# Editing a minibinder against a Campylobacterales N-acetyltransferase

The target is an N-acetyltransferase from Campylobacterales.

Target sequence: MIFYDPSIVLTSNHIWPIKAEIQNKYTLYNYIKDAKTYYPNFDIWYFTNVLPSLKDGTKKIITSCDDNNLRGLAILKYNEKKLCHLSVMPPYKNKGYGIKLFKQSFMELETEKPFLTVSEEKLVEFKRIFEYFRFELTDVIDGYYRKGKKEYFYNQI

Starting binder sequence: MDFEDYTIEQLEYLLKLAQEQIKYYEEQVEKLKEMNSPVVEMIIEDLEKIKKAEKELKRVLKEKRAQ

Predicted starting complex, target first:
């Protein structure tokens, strides 16, 4: 089953819709849906929490683009100053785009130490960046999202 | 939340997923309460949101099946 709007042309040679933050959110899902590998609740969270929160402004998706190619995106929650998701597409990894996207997130959330959690598998990818920004590890909880897997909490007050 | 724009198949998928996550989160709430962990409040908030979504999914699904 696929949660995207075929009118966004998600088949071959997808082209971002000209106008539509709403249309783009289905397209953006396809770039980040692999998150369900680490977060079993990802689909329910995205479609029942993130999308409605974009409409009422309690969450925001920020993007980094190279002409018509997505370089990365982040999902922000203003209430808790939480960085809910940040990913950089494989062709753009290790080129500084991740750090730029973090800095944009700091500006949007008005903090240099946003609250976030990260799975044990993805921590390997982000640990050096977290050290660079001097994020503070505040908790490690076994089984938070998945049985037998740790979730690492940073900057939790 | 515009579940009315979703197909019956999409709604059934989301409902099944919501019910599975509700069960898992209810178990984790019990575990984390025993630890007196402040993060339990975060899971409780998420659980309440998923339960609200489940209720809405059931309502819309019932309406669509009646059409």

Nothing here has been measured at the bench: the structures and all effects on binding are computed predictions.

## Candidate 1: K31R+P38K

In the starting binder, our first baseline, K31 on helix 1 hydrogen-bonds to the backbone of target D142, while P38 on helix 2 has no lasting partner. With K31R+P38K, predicted binding is stronger, and this becomes the baseline.

R31 keeps the backbone bond, and K38 lies against target Q156 and bonds to the backbone of I157. Binder N36 also gains a bond to target D139, although some packing on target Y144 and Y145 is lost. The new contacts suggest K38 as the contributor, but neither edit is tested alone.

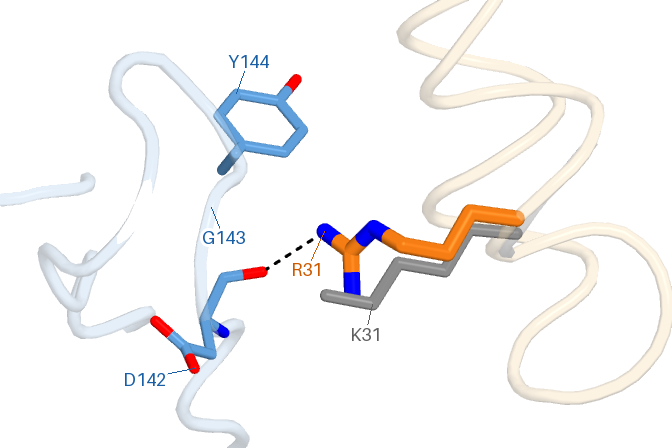
K31R beside target D142, G143 and Y144, with the old side chain in gray, the new one in orange and target residues in blue. In every panel, a dashed line is a polar contact in that particular model; the text follows the consensus of the predictions, so the two can differ.

## Candidate 2: Q10F+L57H

Binder Q10, on helix 1, makes no consistent contact, and L57, on helix 2, only grazes target I44. The pair is expected to hurt badly and is dropped.

No reliable placement of the binder emerges, which such sparse contacts do not explain. Histidine in place of leucine may disturb packing between the binder's own helices.

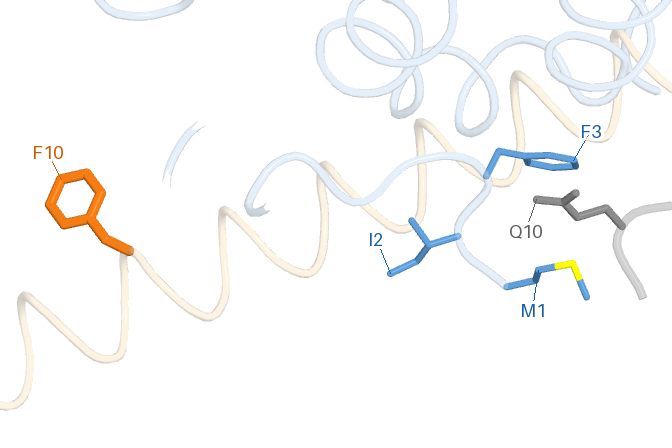
Q10F superimposed on the baseline pose, near target M1, I2 and F3.

## Candidate 3: M1S+D46E

The binder's N-terminal M1 brushes target T48 and P52, and D46 on helix 2 just reaches target Y144. Predicted binding is improved, so both edits enter the baseline.

Neither S1 nor E46 holds on to the target. The one gain is a hydrogen bond from binder Y6 to the backbone of target F47, so the benefit is probably indirect.

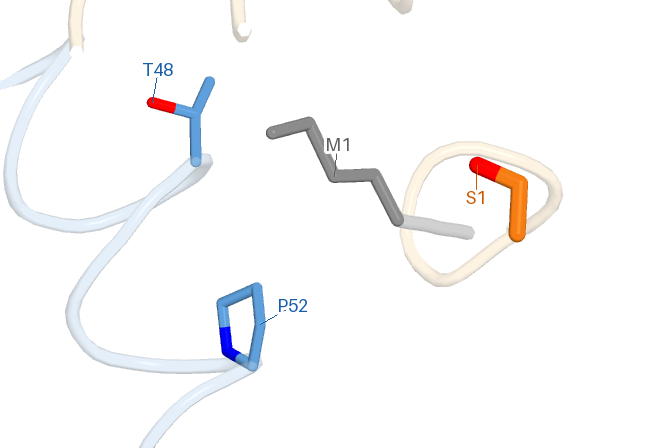
M1S shown with target T48 and P52.

## Candidate 4: Y24V+E46G

Binder Y24, on helix 1, rests against target Y145, R146 and K147 and hydrogen-bonds to the backbone of G143 and K147. Binder E46 has no regular partner. This candidate underperforms severely in silico, and the baseline stands.

The complex can no longer be modelled with confidence. Valine lacks tyrosine's reach and hydroxyl, and glycine tends to loosen a helix, so either edit could be responsible.

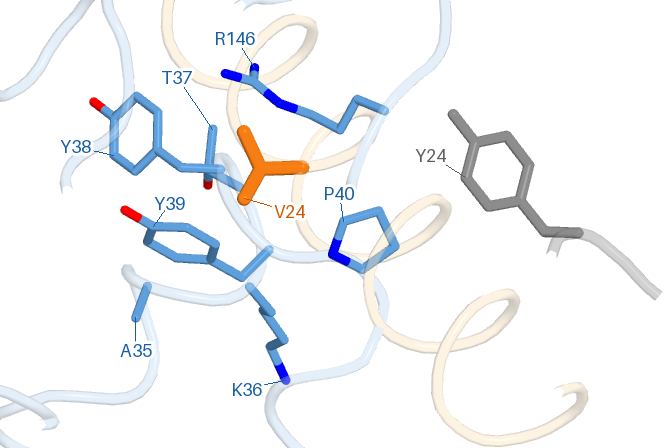
Y24V overlaid on the baseline pose, with target A35 through P40 and R146.

## Candidate 5: E46D

This edit returns binder E46, which stays clear of the target, to aspartate while keeping S1. Predicted affinity is lower, so E46 remains.

D46 again skims target Y144, and binder Y6 loses its bond to the backbone of target F47. This isolates glutamate as a useful part of candidate 3. Its greater helix propensity may be the reason, since direct contacts offer none.

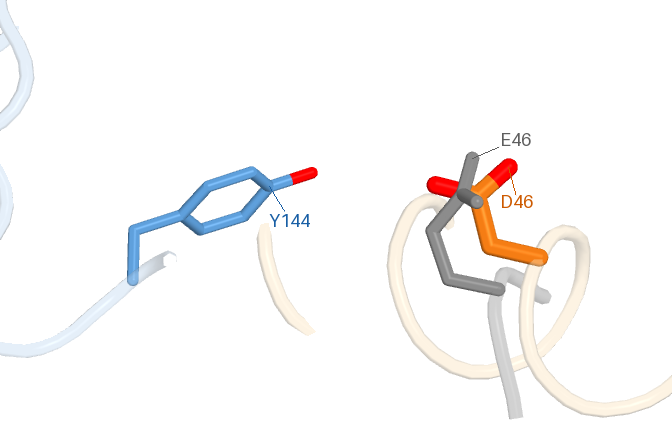
E46D next to target Y144.

## Candidate 6: Y13N

On helix 1, binder Y13 both leans on target D43 and hydrogen-bonds to it. With asparagine there, predicted binding is far weaker, and the edit is discarded.

The binder finds no convincing pose. Asparagine can donate a hydrogen bond, but it is probably too short to reach the carboxylate, and it has no ring to bury.

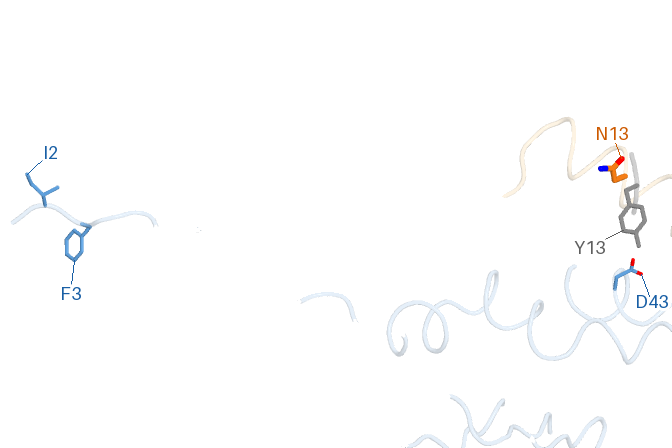
Y13N with target I2, F3 and D43.

## Candidate 7: A18Y

The methyl group of binder A18, on helix 1, sits against target I44. Tyrosine is expected to hurt, and the baseline keeps alanine.

The pose shifts: Y18 lands on target T48, while binder E20 and Q21 move onto I44. Binder F3 loses target T48, and binder Y6 loses target F47. There seems to be no room for a ring here without displacing the N-terminal loop.

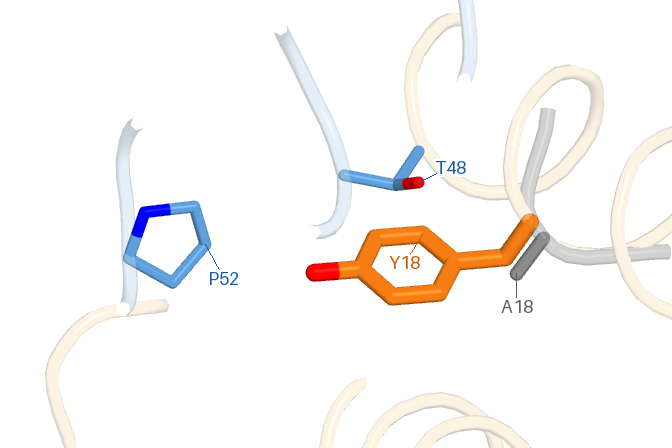
A18Y near target T48 and P52, with the old binder superimposed on the new pose.

## Candidate 8: F3I+A53L

Binder F3, in the N-terminal loop, and A53, on helix 2, both touch target T48. Predicted binding is sharply reduced, and neither edit is kept.

There is no trustworthy pose to inspect. Leucine may crowd T48, or isoleucine may fail to replace the flat face of phenylalanine; the pair cannot separate these explanations.

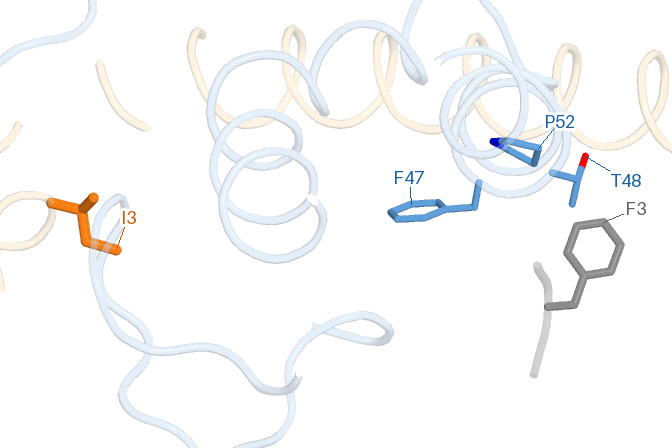
F3I placed on the baseline pose, beside target F47, T48 and P52.

## Candidate 9: Y24Q

Here the only change is at binder Y24, which packs and hydrogen-bonds along the target loop from G143 to K147. Predicted affinity is much lower, so tyrosine stays.

Q24 makes no persistent contact, and binder R31 loses its bond to target D142. New interactions, including a salt bridge from binder D5 to target K55, do not compensate. A flexible amide apparently cannot stand in for a ring that both fills space and positions a hydroxyl.

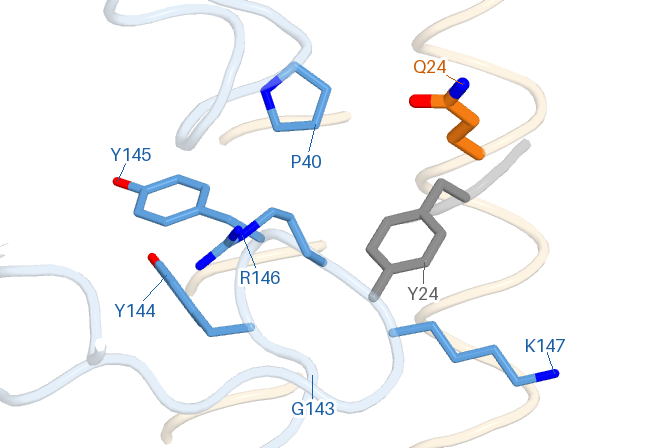
Y24Q with target P40 and G143 through K147.

## Candidate 10: Q10E

In the current baseline, binder Q10 lies against target F3. The glutamate variant outperforms it in silico and becomes the baseline.

E10 forms a salt bridge with target K25 and both touches and hydrogen-bonds to target Y26. Binder Y6 also settles against K25, while binder D2 loses its salt bridge to target K55. Glutamate is nearly the same size as glutamine, so the gain likely comes from a negative charge meeting a lysine and a hydrogen-bond donor.

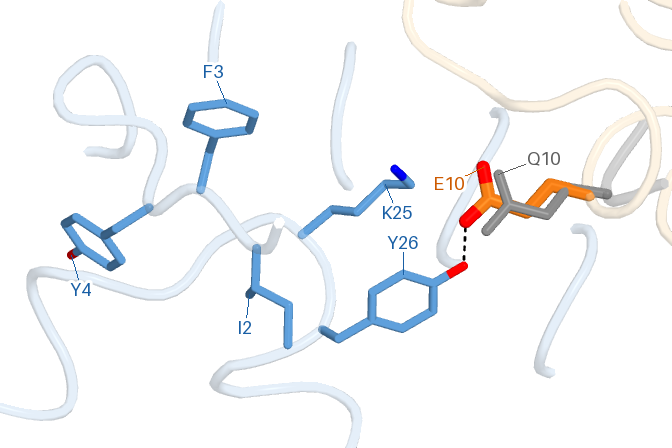
Q10E among target I2, F3, Y4, K25 and Y26.

## Candidate 11: D5E+V39L

Binder D5, in the N-terminal loop, has only glancing contact with target K25, whereas V39 on helix 2 nestles against target I141 and Y144. Together the edits are expected to hurt greatly, and they are set aside.

Although both are conservative, the binder's placement becomes uncertain. I suspect leucine overfills the space that valine occupies, but D5E cannot be excluded.

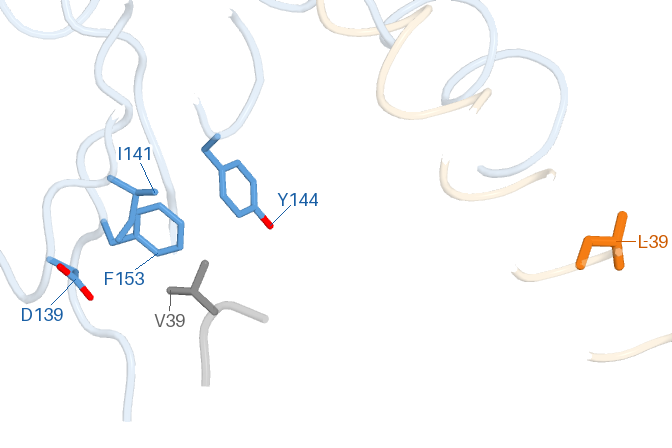
V39L overlaid on the baseline pose, with target D139, I141, Y144 and F153.

## Candidate 12: Y6R+K38R

The binder's loop residue Y6 contacts target K25 and F47 and bonds to the F47 backbone. Binder K38 engages target Q156 and the backbone of I157. Predicted binding is much weaker with the two arginines, leaving the baseline as it is.

No dependable complex results. R6 would trade an aromatic ring for a positive charge near target K25, a plausible cause, though the bulkier tip of R38 could also matter.

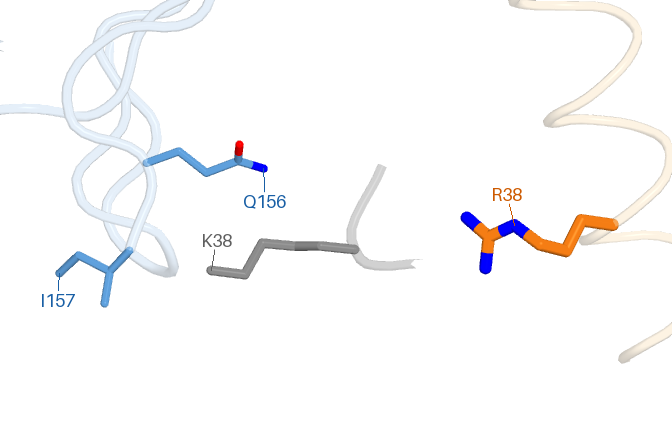
K38R superimposed on the baseline pose, next to target Q156 and I157.

## Candidate 13: K49Y

On helix 2, binder K49 sits close to another positive charge, target K77. Predicted binding is essentially unchanged by tyrosine, and the baseline retains lysine.

Y49 removes the charge pairing and meets target W45 and N49, and binder D2 regains its salt bridge to target K55. These favorable-looking contacts do not explain the flat result; perhaps solvent already screens the lysines.

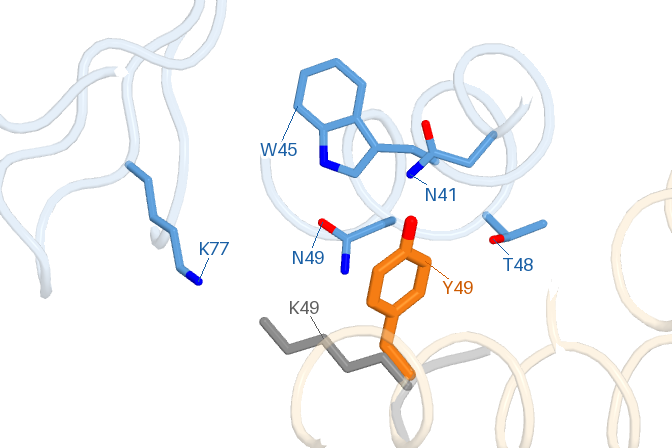
K49Y with target N41, W45, T48, N49 and K77.

## Candidate 14: Y24K

Binder Y24 now bonds to the backbone of target G143, R146 and K147 while resting on Y145 and R146. With lysine in its place, predicted affinity is far lower, and the edit is dropped.

The binder has no well-defined pose. Repulsion from target R146 and K147 may contribute, but neutral glutamine also fares badly, so loss of the ring and its hydroxyl is the likelier common cause.

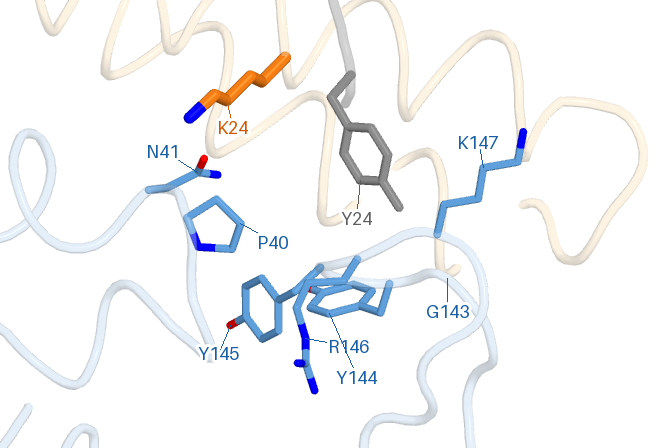
Y24K beside target P40, N41 and G143 through K147.

## Candidate 15: L14P+M42L

Binder L14, on helix 1, covers target I44 and F47, and M42, on helix 2, lies against target F115 and F153. The candidate underperforms by a wide margin in silico and is not carried forward.

Its binding mode is unresolved. Proline within a helix is the obvious suspect, as it breaks backbone hydrogen bonding, but the effect of M42L alone remains unknown.

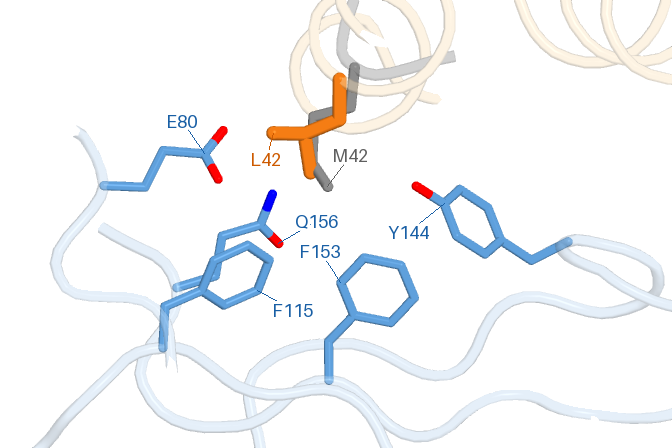
M42L with target E80, F115, Y144, F153 and Q156.

## Candidate 16: D2Q+Y6L

Both edits fall in the binder's N-terminal loop, where D2 touches target P52 and Y6 holds target K25 and F47. Predicted binding is greatly reduced, so the baseline is retained.

Q2 makes hydrogen bonds to target Y26 and the F47 backbone, but L6 has no stable contact. Binder E10 loses its salt bridge to target K25, and binder Y24 its bond to target R146. Together with candidate 12, this suggests that Y6 organizes this end of the interface, although it is never edited alone.

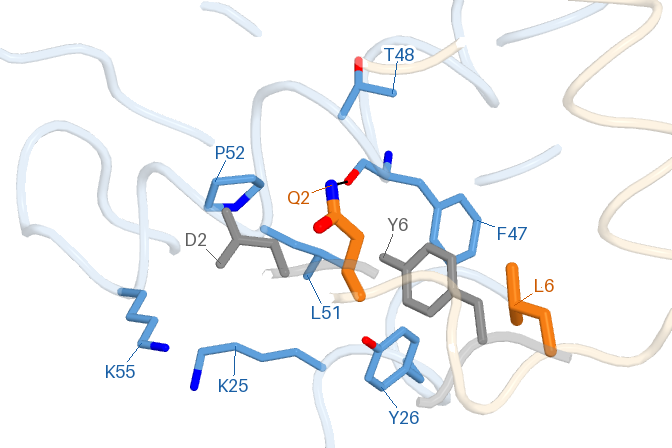
D2Q+Y6L with target K25, Y26, F47, T48, L51, P52 and K55.

## Candidate 17: L14E+K38M

Binder L14 sits on the hydrophobic patch of target I44 and F47, and K38 reaches target Q156 and I157. These edits are expected to hurt severely, and neither is adopted.

Again no credible pose appears. Burying glutamate against nonpolar side chains should be costly, and methionine cannot donate lysine's side-chain hydrogen bond, so both may contribute.

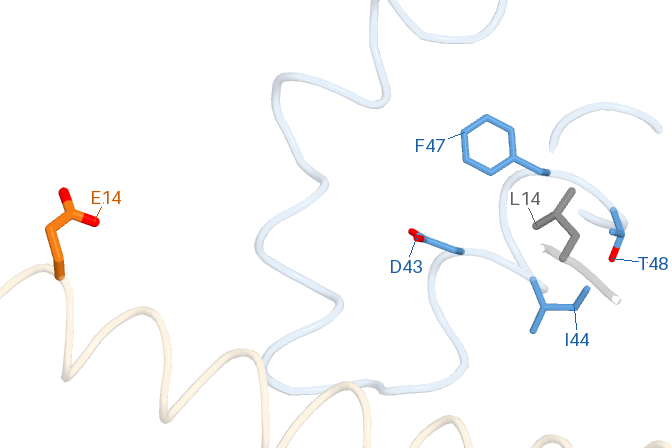
L14E placed on the baseline pose, near target D43, I44, F47 and T48.

## The final design and what the target wants

The best design is candidate 10, which carries M1S+Q10E+K31R+P38K+D46E. Its predicted binding is far stronger than that of the starting binder, and its interface is modelled with confidence.

Final binder sequence: SDFEDYTIEELEYLLKLAQEQIKYYEEQVERLKEMNSKVVEMIIEELEKIKKAEKELKRVLKEKRAQ

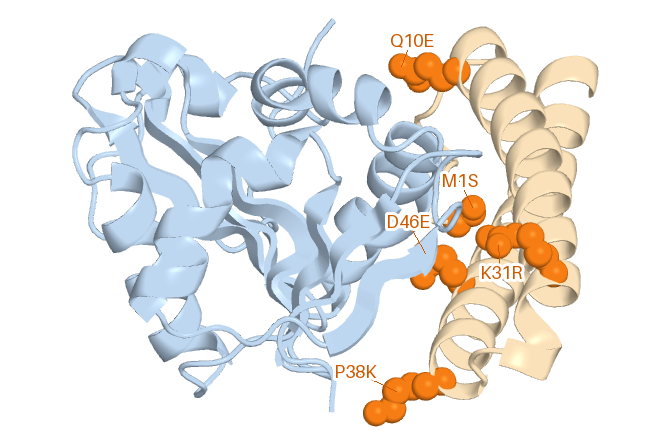
The whole final complex, with the target in pale blue, the binder in pale orange and side chains that differ from the start as orange spheres.

The predictions most clearly favor tyrosine at binder positions 24 and 13, where it combines packing with hydrogen bonds to the target's G143–K147 loop and to D43, respectively. Single edits also support glutamate at binder position 10, facing target K25 and Y26, a small residue at 18 against target I44, and glutamate over aspartate at 46.

Paired edits give less certain support to binder Y6 and a hydrophobic L14 around target F47, binder F3 and a small A53 at target T48, and a compact V39 against target I141 and Y144. Binder R31 and K38, both donating hydrogen bonds to the target backbone, are favored as a pair.

The predictions argue against replacing the tyrosines at 13 and 24 or adding bulk at 18, and probably against proline or an acid at 14. Extra contacts are not enough on their own: tyrosine at binder position 49 adds packing with no clear gain in predicted binding.